Engineer: The target is a DUF6966 domain-containing protein from Mycobacterium sp. 852002-51163_SCH5372311, possibly just one domain of it: MINAMQTDGTGRDRDVEVPPDLLSALNALIERLPAIDVGTGWTDGERWAARLTASRRRIARGDPYGVNDLLAAFGGMGSFSDLYLDDDLDGLRSRVAAIAYETARRLGIQA

The starting binder is a nanobody, numbered sequentially along its chain: EVQLVESGGGLVQPGGSLRLSCAASGFDIMFYSMSWVRQAPGKGLEWVSYISALSGTTNYADSVKGRFTISRDNSKNTLYLQMNSLRAEDTASYYCARIYLNILSLGVWGQGTLVTVSS

This is the structural model for those sequences.
């Protein structure tokens, strides 16, 4: 985990620290999501992979609200949380949510 | 290993109140959408209420809006349904469920708790 806080006399803060575990779990989840579309004719896996990739890109750039953007995918009826996933992928989804939630809480940016 | 156990049902007069509880084990309720579903004697399943993962956004069937409130206590891993202004037509077995919206899914369901609203 890299914390890049820097103050240069102008008051500008460093980039927000995000744990490597979050990005690792998120990468693994995104890679596996398109596979759930095989044989079904549904595009839910690809669509959610793209949505989560957008959040990952913001987090990787040090956007302080990238984690909040990720968490927004889990909220509300019809959200990512409402998509059926097999046990292994469901566990990975739950792990991503838990790490993201705790990260947002630690950084003081909870929704 | 994943289990849902409902409680709090019973006999109540019209206009009365009951609070149903659903104790979850084997998963963290905060990270899943949860629903209450009911089945009146001899009838099909009727969705009652929904609470989303994380944010806790709620939705209700028109038949119960304003009378029922879904909530959860994440520290106790428990889902609730507060039922007020009960009517005879609310008589049913009430189930909590972790259900999915894609058309090929089956949810995790409890055994149900019977609510009887009668004079």
């Amino acid at each position: 985990m890299i914390n890049a806080m820097q103050t240069d006399g102008t008051g500008r803060d460093r980039d927000v620290e995000v744990p490597p575990d979050l990005l690792s779990a998120l990468n693994a989840l995104i890679e596996r999501l398109p596979a759930i579309d095989v044989g079904t004719g549904w595009t839910d896996g690809e669509r959610w992979a793209a949505r989560l990739t957008a959040s990952r890109r913001r987090i990787a750039r040090g956007d302080p609200y990238g984690v909040n953007d990720l968490l927004a995918a889990f909220g509300g009826m019809g959200s990512f949380s409402d998509l059926y996933l097999d046990d292994d992928l469901d566990g990975l989804r739950s792990r991503v949510a838990a790490i993201a939630y705790e990260t947002a809480r630690r950084l003081g940016i909870q929704a | 290993e994943v289990q849902l156990v409902e409680s709090g049902g019973g006999l109540v007069q019209p206009g009365g109140s009951l609070r149903l509880s659903c104790a979850a084990s084997g998963f963290d309720i905060m990270f899943y959408s949860m629903s209450w579903v009911r089945q009146a004697p001899g009838k099909g399943l009727e969705w009652v209420s929904y609470i989303s993962a994380l944010s806790g956004t709620t939705n209700y069937a028109d038949s119960v809006k304003g009378r029922f409130t879904i909530s959860r206590d994440n520290s106790k891993n428990t889902l609730y349904l507060q039922m007020n202004s009960l009517r005879a037509e609310d008589t049913a077995s009430y189930y909590c469920a972790r259900i999915y919206l894609n058309i090929l899914s089956l949810g995790v369901w409890g055994q149900g708790t019977l609510v009887t609203v009668s004079s």

Where does it sit?

Analyst: Across a patch of target helices and loops. Its CDR1 meets target D90, A97, A98 and Y101, CDR2 covers the stretch from F74 to M77, and CDR3 lies against W42, L83 and Y84. All three CDRs hydrogen-bond to target D82. Every structure and binding outcome here is computed, not measured. Each mutant is compared with the reference, the best design so far.

Engineer: Take Y50R in CDR2. The tyrosine rests against target G76, M77 and D82, hydrogen-bonding to D82 and to the backbone of the other two. Does the mutant retain, exceed or fall short of the reference's binding?

Analyst: It is predicted to fall short, and its position on the target is uncertain. Arginine could pair with an aspartate, but probably cannot reproduce a rigid ring with a precisely placed hydroxyl.

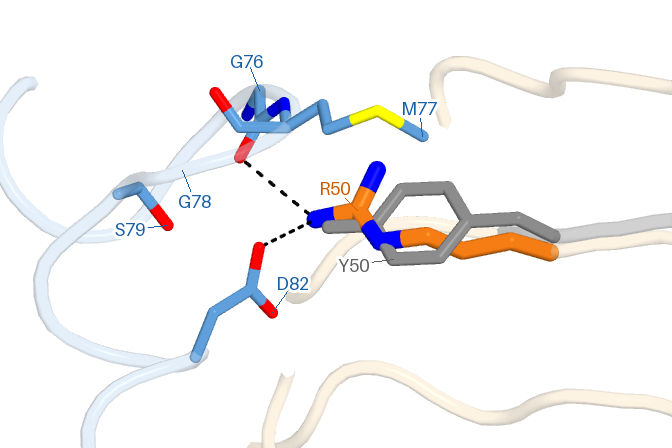
Y50R near target G76, M77 and D82, with the old side chain gray, the new one orange and target residues blue. The close-ups each come from a single predicted structure, whose polar contacts are dashed; some don't hold up in repeat predictions, and the text doesn't count them.

Engineer: Next, N102D with L106S in CDR3. N102 touches target Y84, while L106 has no lasting contact. Which way does affinity shift?

Analyst: Downward, in the prediction. No reliable binding arrangement emerges, so contacts cannot tell us which replacement matters.

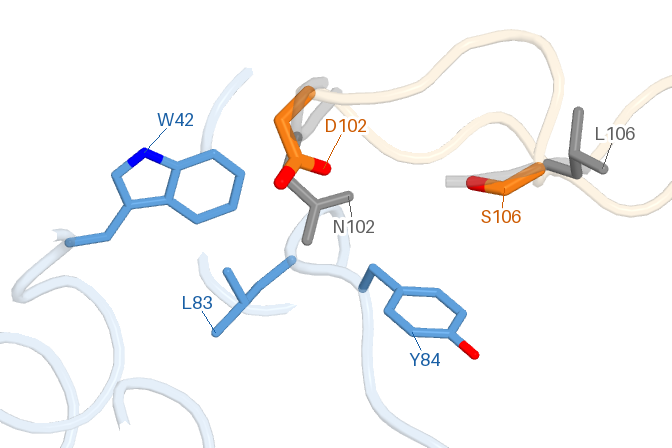
N102D and L106S, with target W42, L83 and Y84.

Engineer: Now M30L, S55R and N102D. M30 in CDR1 lies against target Y101, S55 in CDR2 grazes G75 and G76, and N102 touches Y84. Suppose I claim this binds better. Do you agree?

Analyst: No, it is expected to bind worse, again with no dependable placement. It shares N102D with the previous mutant, but neither isolates that replacement.

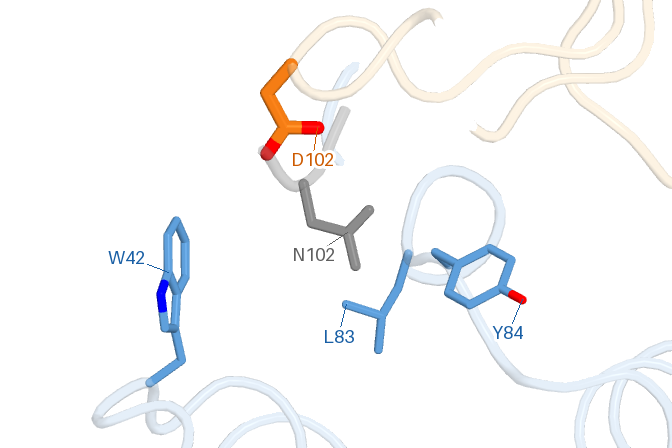
N102D laid onto the earlier design's pose, near target W42, L83 and Y84.

Engineer: What about S33T, N59T and R98S? S33 in CDR1 hydrogen-bonds to target D82, N59 in CDR2 contacts M77, and R98 in CDR3 skims D90. Is binding gained or reduced?

Analyst: Predicted binding is reduced, and the complex is poorly defined. Threonine's extra methyl might crowd the bond to D82, or losing arginine might remove attraction to D90, but the effects cannot be separated.

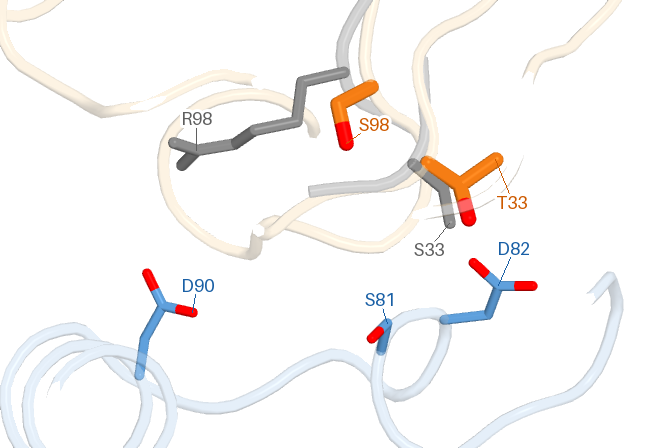
S33T and R98S laid onto the earlier design's pose, near target S81, D82 and D90.

Engineer: Consider M30L, L54I and I103R, one per CDR. The old residues touch target Y101, F74 and W42, respectively. Tighter or looser?

Analyst: Tighter, by prediction, so this becomes the reference. L30 keeps target Y101, I54 reaches L71, F74 and Y101, and R103 lies against Y84. Binder F31, S52 and Y100 also gain contacts. Branched isoleucine may fit that hydrophobic patch better, though the credit belongs to the set.

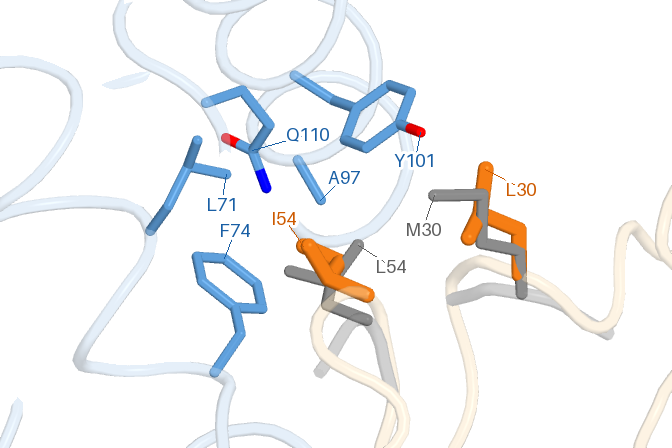
L54I and M30L, with target L71, F74, A97 and Y101.

Engineer: Then S55R with T57Q in CDR2. S55 only brushes target G75 and G76, and T57 has no regular partner. Does this match the new reference, exceed it or fall short?

Analyst: It is computed to exceed it, and both replacements are kept. R55 hydrogen-bonds to target N68 and leans on A72 and A111, while Q57 meets G76. The longer side chains plausibly reach surface that the short ones could not.

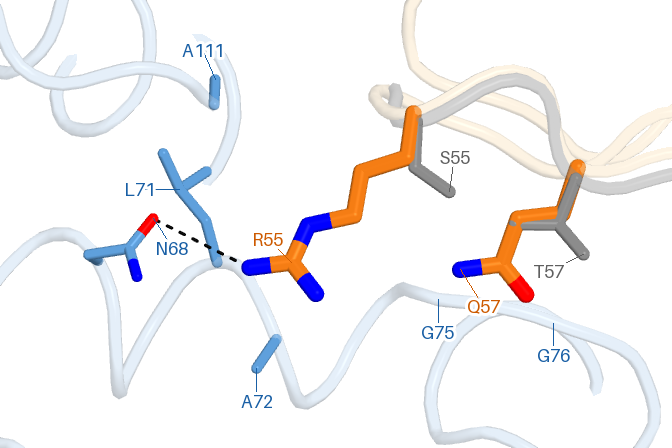
S55R and T57Q, with target N68, A72, G76 and A111.

Engineer: N102D and L106S come up again. Here N102 has only glancing contact with target D82, L83 and Y84, and L106 rests on Y84. Which direction does affinity take?

Analyst: Upward, in the prediction, and the pair is carried forward. D102 settles against target L83 and Y84 and hydrogen-bonds to the Y84 backbone, despite the like charge of target D44 nearby. S106 still touches Y84, and binder R98 gains a salt bridge to target D90. This same pair hurt the starting design, so the intervening replacements may have positioned CDR3 to benefit.

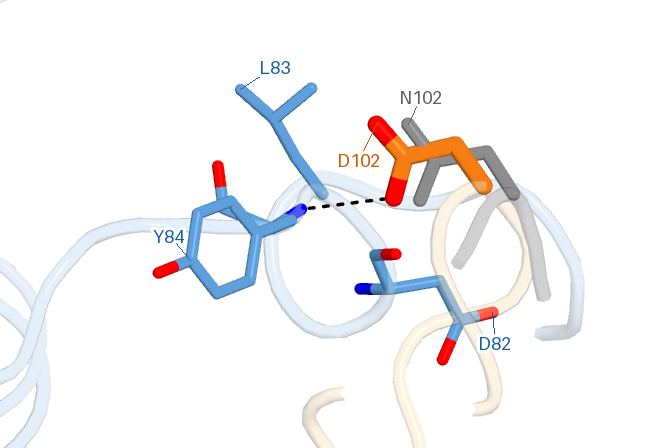
N102D beside target D82, L83 and Y84.

Engineer: Take R55G with D102N. R55 engages target N68, A72 and A111, and D102 holds L83 and Y84 while sitting near D44. Would you agree that this is a better binder?

Analyst: No, it is predicted to be worse. Neither new residue keeps a consistent contact. Glycine has no side chain to reach target N68, and any relief of repulsion from D44 apparently fails to offset the losses.

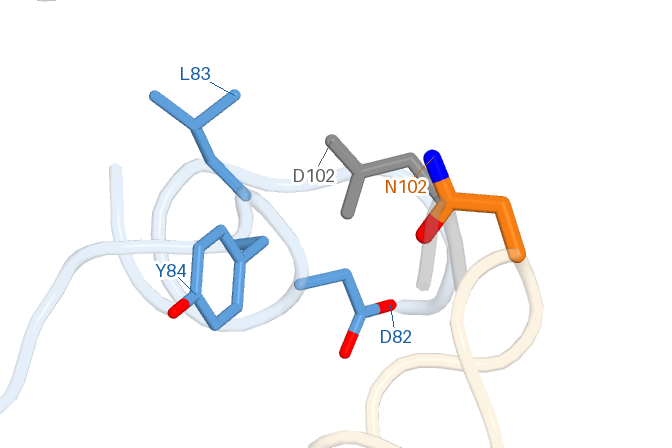
D102N beside target D82, L83 and Y84.

Engineer: Next is L104P in CDR3, where the leucine has no persistent target contact. Is binding gained or reduced?

Analyst: Gained, as modelled, making this the reference. P104 has no persistent contact either, so contacts do not explain the result. Proline restricts the backbone and might hold the loop in a useful shape.

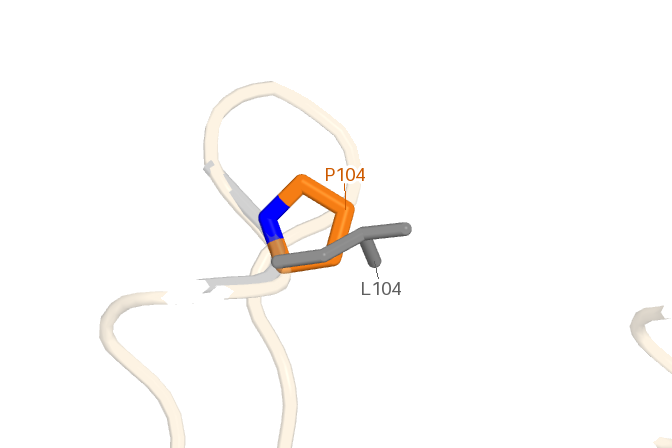
L104P, with no target residue close enough to be drawn.

Engineer: And L101W in CDR3? The leucine nestles against target M77 and D82, with a backbone-to-backbone hydrogen bond to D82. Tighter or looser?

Analyst: Much looser, in the prediction. W101 keeps those contacts, but binder Q57 loses target G76. The bulky indole may nudge CDR2 out of place, although that one lost contact hardly explains so large a drop.

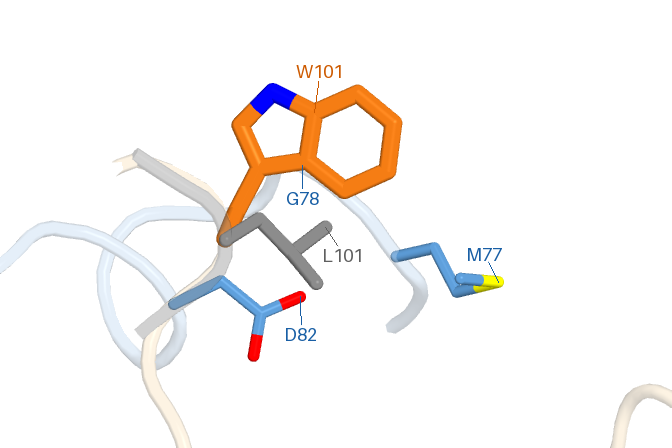
L101W among target M77, G78 and D82.

Engineer: Now Y50F with Q57K. Y50 lies against target G76, M77 and D82, hydrogen-bonding to D82 and the G76 backbone. Q57 touches G76. Is the reference's binding retained, exceeded or missed?

Analyst: It is predicted to fall far short, with no trustworthy docked arrangement. Phenylalanine keeps the ring but lacks the hydroxyl for those hydrogen bonds. That is a plausible cause, though the lysine may contribute.

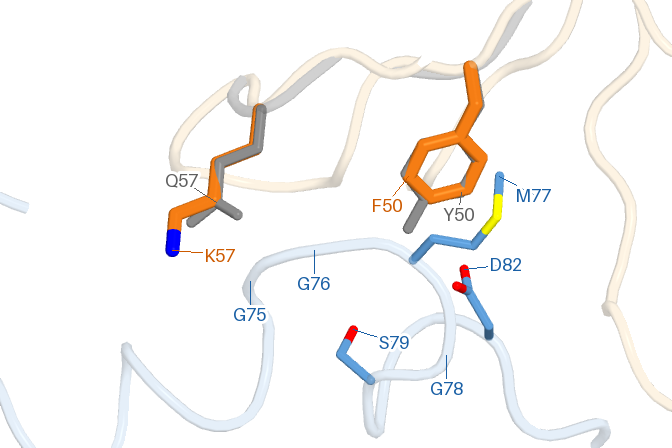
Y50F and Q57K, with target G76, M77 and D82.

Engineer: Consider R55S with R103P. R55 contacts target N68, A72 and A111, and R103 lies along Y84. Which way does affinity move?

Analyst: Sharply downward, by prediction. S55 merely grazes target G75 and G76, and P103 grazes W42 and Y84. Binder I54 loses target L71. Binder D102 trades its previous hold on Y84 for backbone-to-backbone bonds with D82 and Y84. Serine likely lacks the reach, and proline may reshape CDR3, but their shares are unknown.

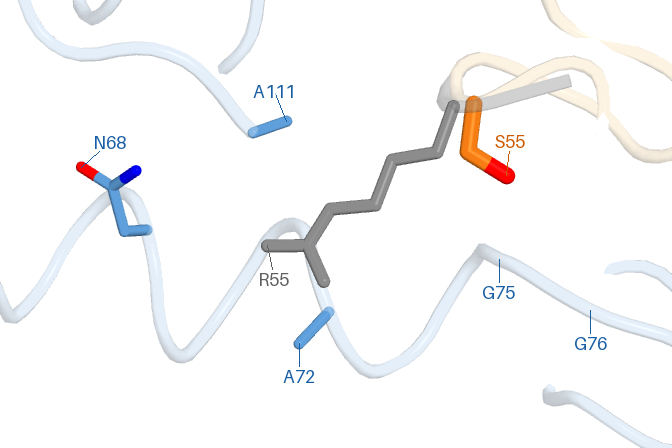
R55S, with target N68, A72, G75, G76 and A111.

Engineer: Y50Q alone replaces the tyrosine that bonds to target G76 and D82 and rests on M77. I claim it binds better. Agree or disagree?

Analyst: Disagree; it is expected to bind far worse. Q50 keeps only target M77. Binder Y32, W47 and S52 also lose contact with target S94, M77 and G75, respectively. A flexible amide seems unable to replace the ring and hydroxyl, which may steady the surrounding interface too.

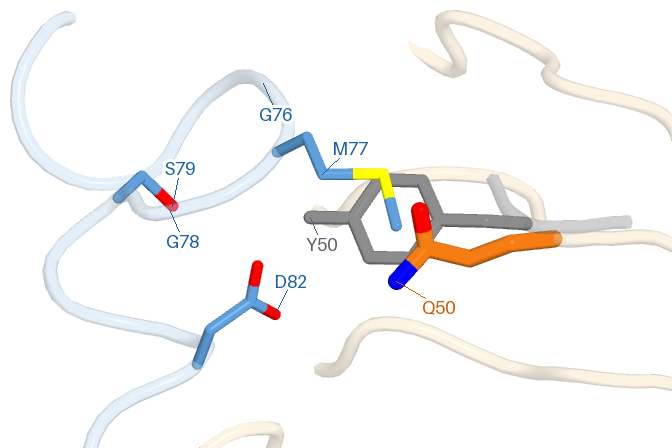
Y50Q near target G76, M77 and D82.

Engineer: What about L101E, D102N and R103L? L101 meets target M77 and D82, D102 holds L83 and Y84, and R103 touches Y84. Is binding gained or reduced?

Analyst: Greatly reduced, as computed. E101 keeps the backbone bond but loses the leucine's packing and puts negative charge beside target D82. N102 and L103 preserve their predecessors' packing, and N102 the hydrogen bond. Binder I54 gains target F74, but binder W47, Y50 and S52 lose contacts. Repulsion at 101 is the likeliest explanation, though it is not isolated.

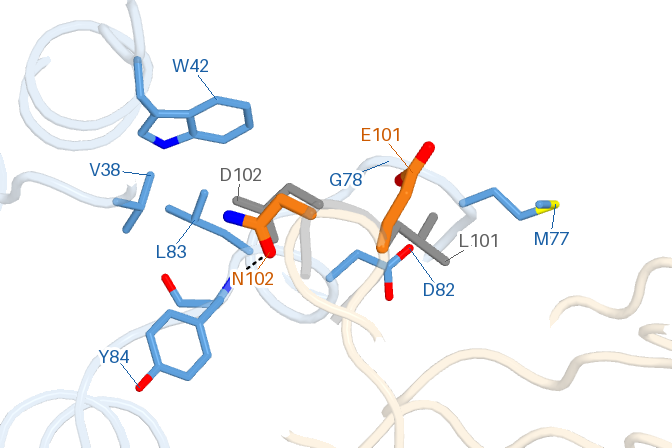
D102N and L101E, with target M77, D82, L83 and Y84.

Engineer: Take Y50W with R103Y. Y50 has its contacts with target G76, M77 and D82, and R103 rests on Y84. Tighter or looser?

Analyst: Far looser, in the prediction, and the binder's placement is unresolved. Tryptophan is aromatic but larger, with its hydrogen-bond donor elsewhere, so it may fit poorly. R103Y could also be responsible.

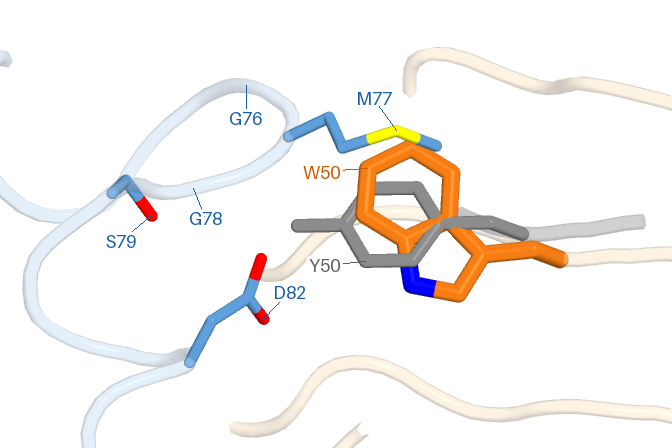
Y50W near target G76, M77 and D82.

Engineer: Now F31V, Y50K and R103Y. F31 in CDR1 covers target A97, A98 and Y101, Y50 engages G76, M77 and D82, and R103 touches Y84. Does this retain, exceed or fall short of the reference's binding?

Analyst: It is predicted to fall far short, without a credible bound arrangement. Valine offers less hydrophobic surface, and lysine, like arginine, lacks the tyrosine's ring, but no single replacement can be blamed.

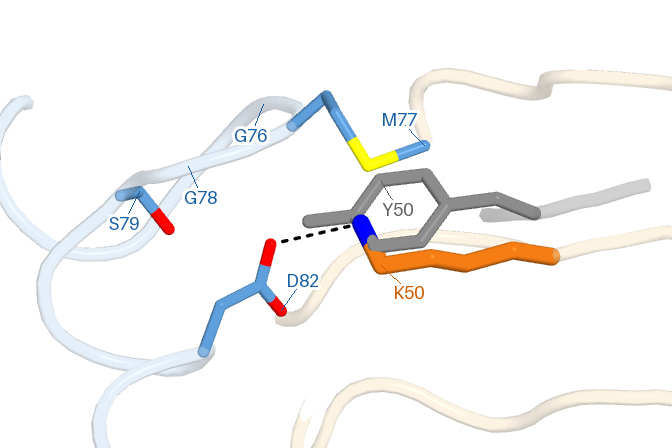
Y50K near target G76, M77 and D82.

Engineer: Which design comes out best overall?

Analyst: The one carrying M30L, L54I, S55R, T57Q, N102D, I103R, L104P and L106S. It is predicted to bind far better than the start, with a confidently modelled interface.

Its sequence is: EVQLVESGGGLVQPGGSLRLSCAASGFDILFYSMSWVRQAPGKGLEWVSYISAIRGQTNYADSVKGRFTISRDNSKNTLYLQMNSLRAEDTASYYCARIYLDRPSSGVWGQGTLVTVSS

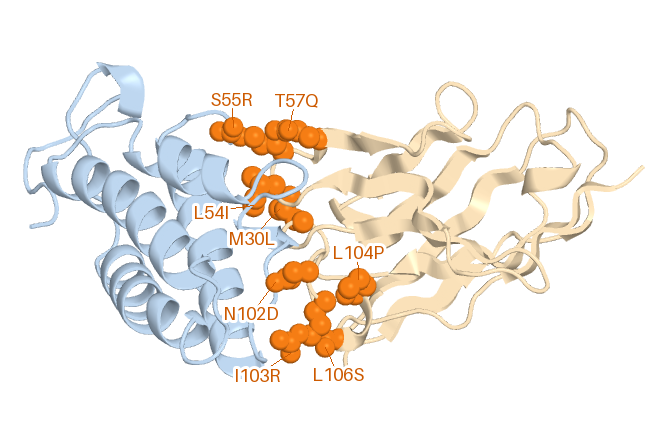
The whole final complex, with the target pale blue, the binder pale orange and side chains that differ from the start as orange spheres.

Engineer: So what does this target want from a binder?

Analyst: The predictions favor a close fit around target G76, M77 and D82. That means tyrosine at binder position 50, supplying both ring and hydroxyl, and a moderately sized hydrophobic residue such as leucine at 101. Binder S33 also hydrogen-bonds to target D82, while Y32 and Y100 bond to D90.

Around that core, they favor hydrophobic L30, F31 and I54 against the target's Y101 patch, and long polar R55 and Q57 reaching target N68 and G76. In CDR3, they favor D102, R103 and S106 along target Y84, with proline at 104. Most of these arrived in groups, and the D102 and S106 pair helped only after other replacements.

The predictions argue against replacing Y50 or putting tryptophan at 101. Less certainly, because other replacements came along, they also disfavor negative charge at 101, a short side chain at 55 and proline at 103.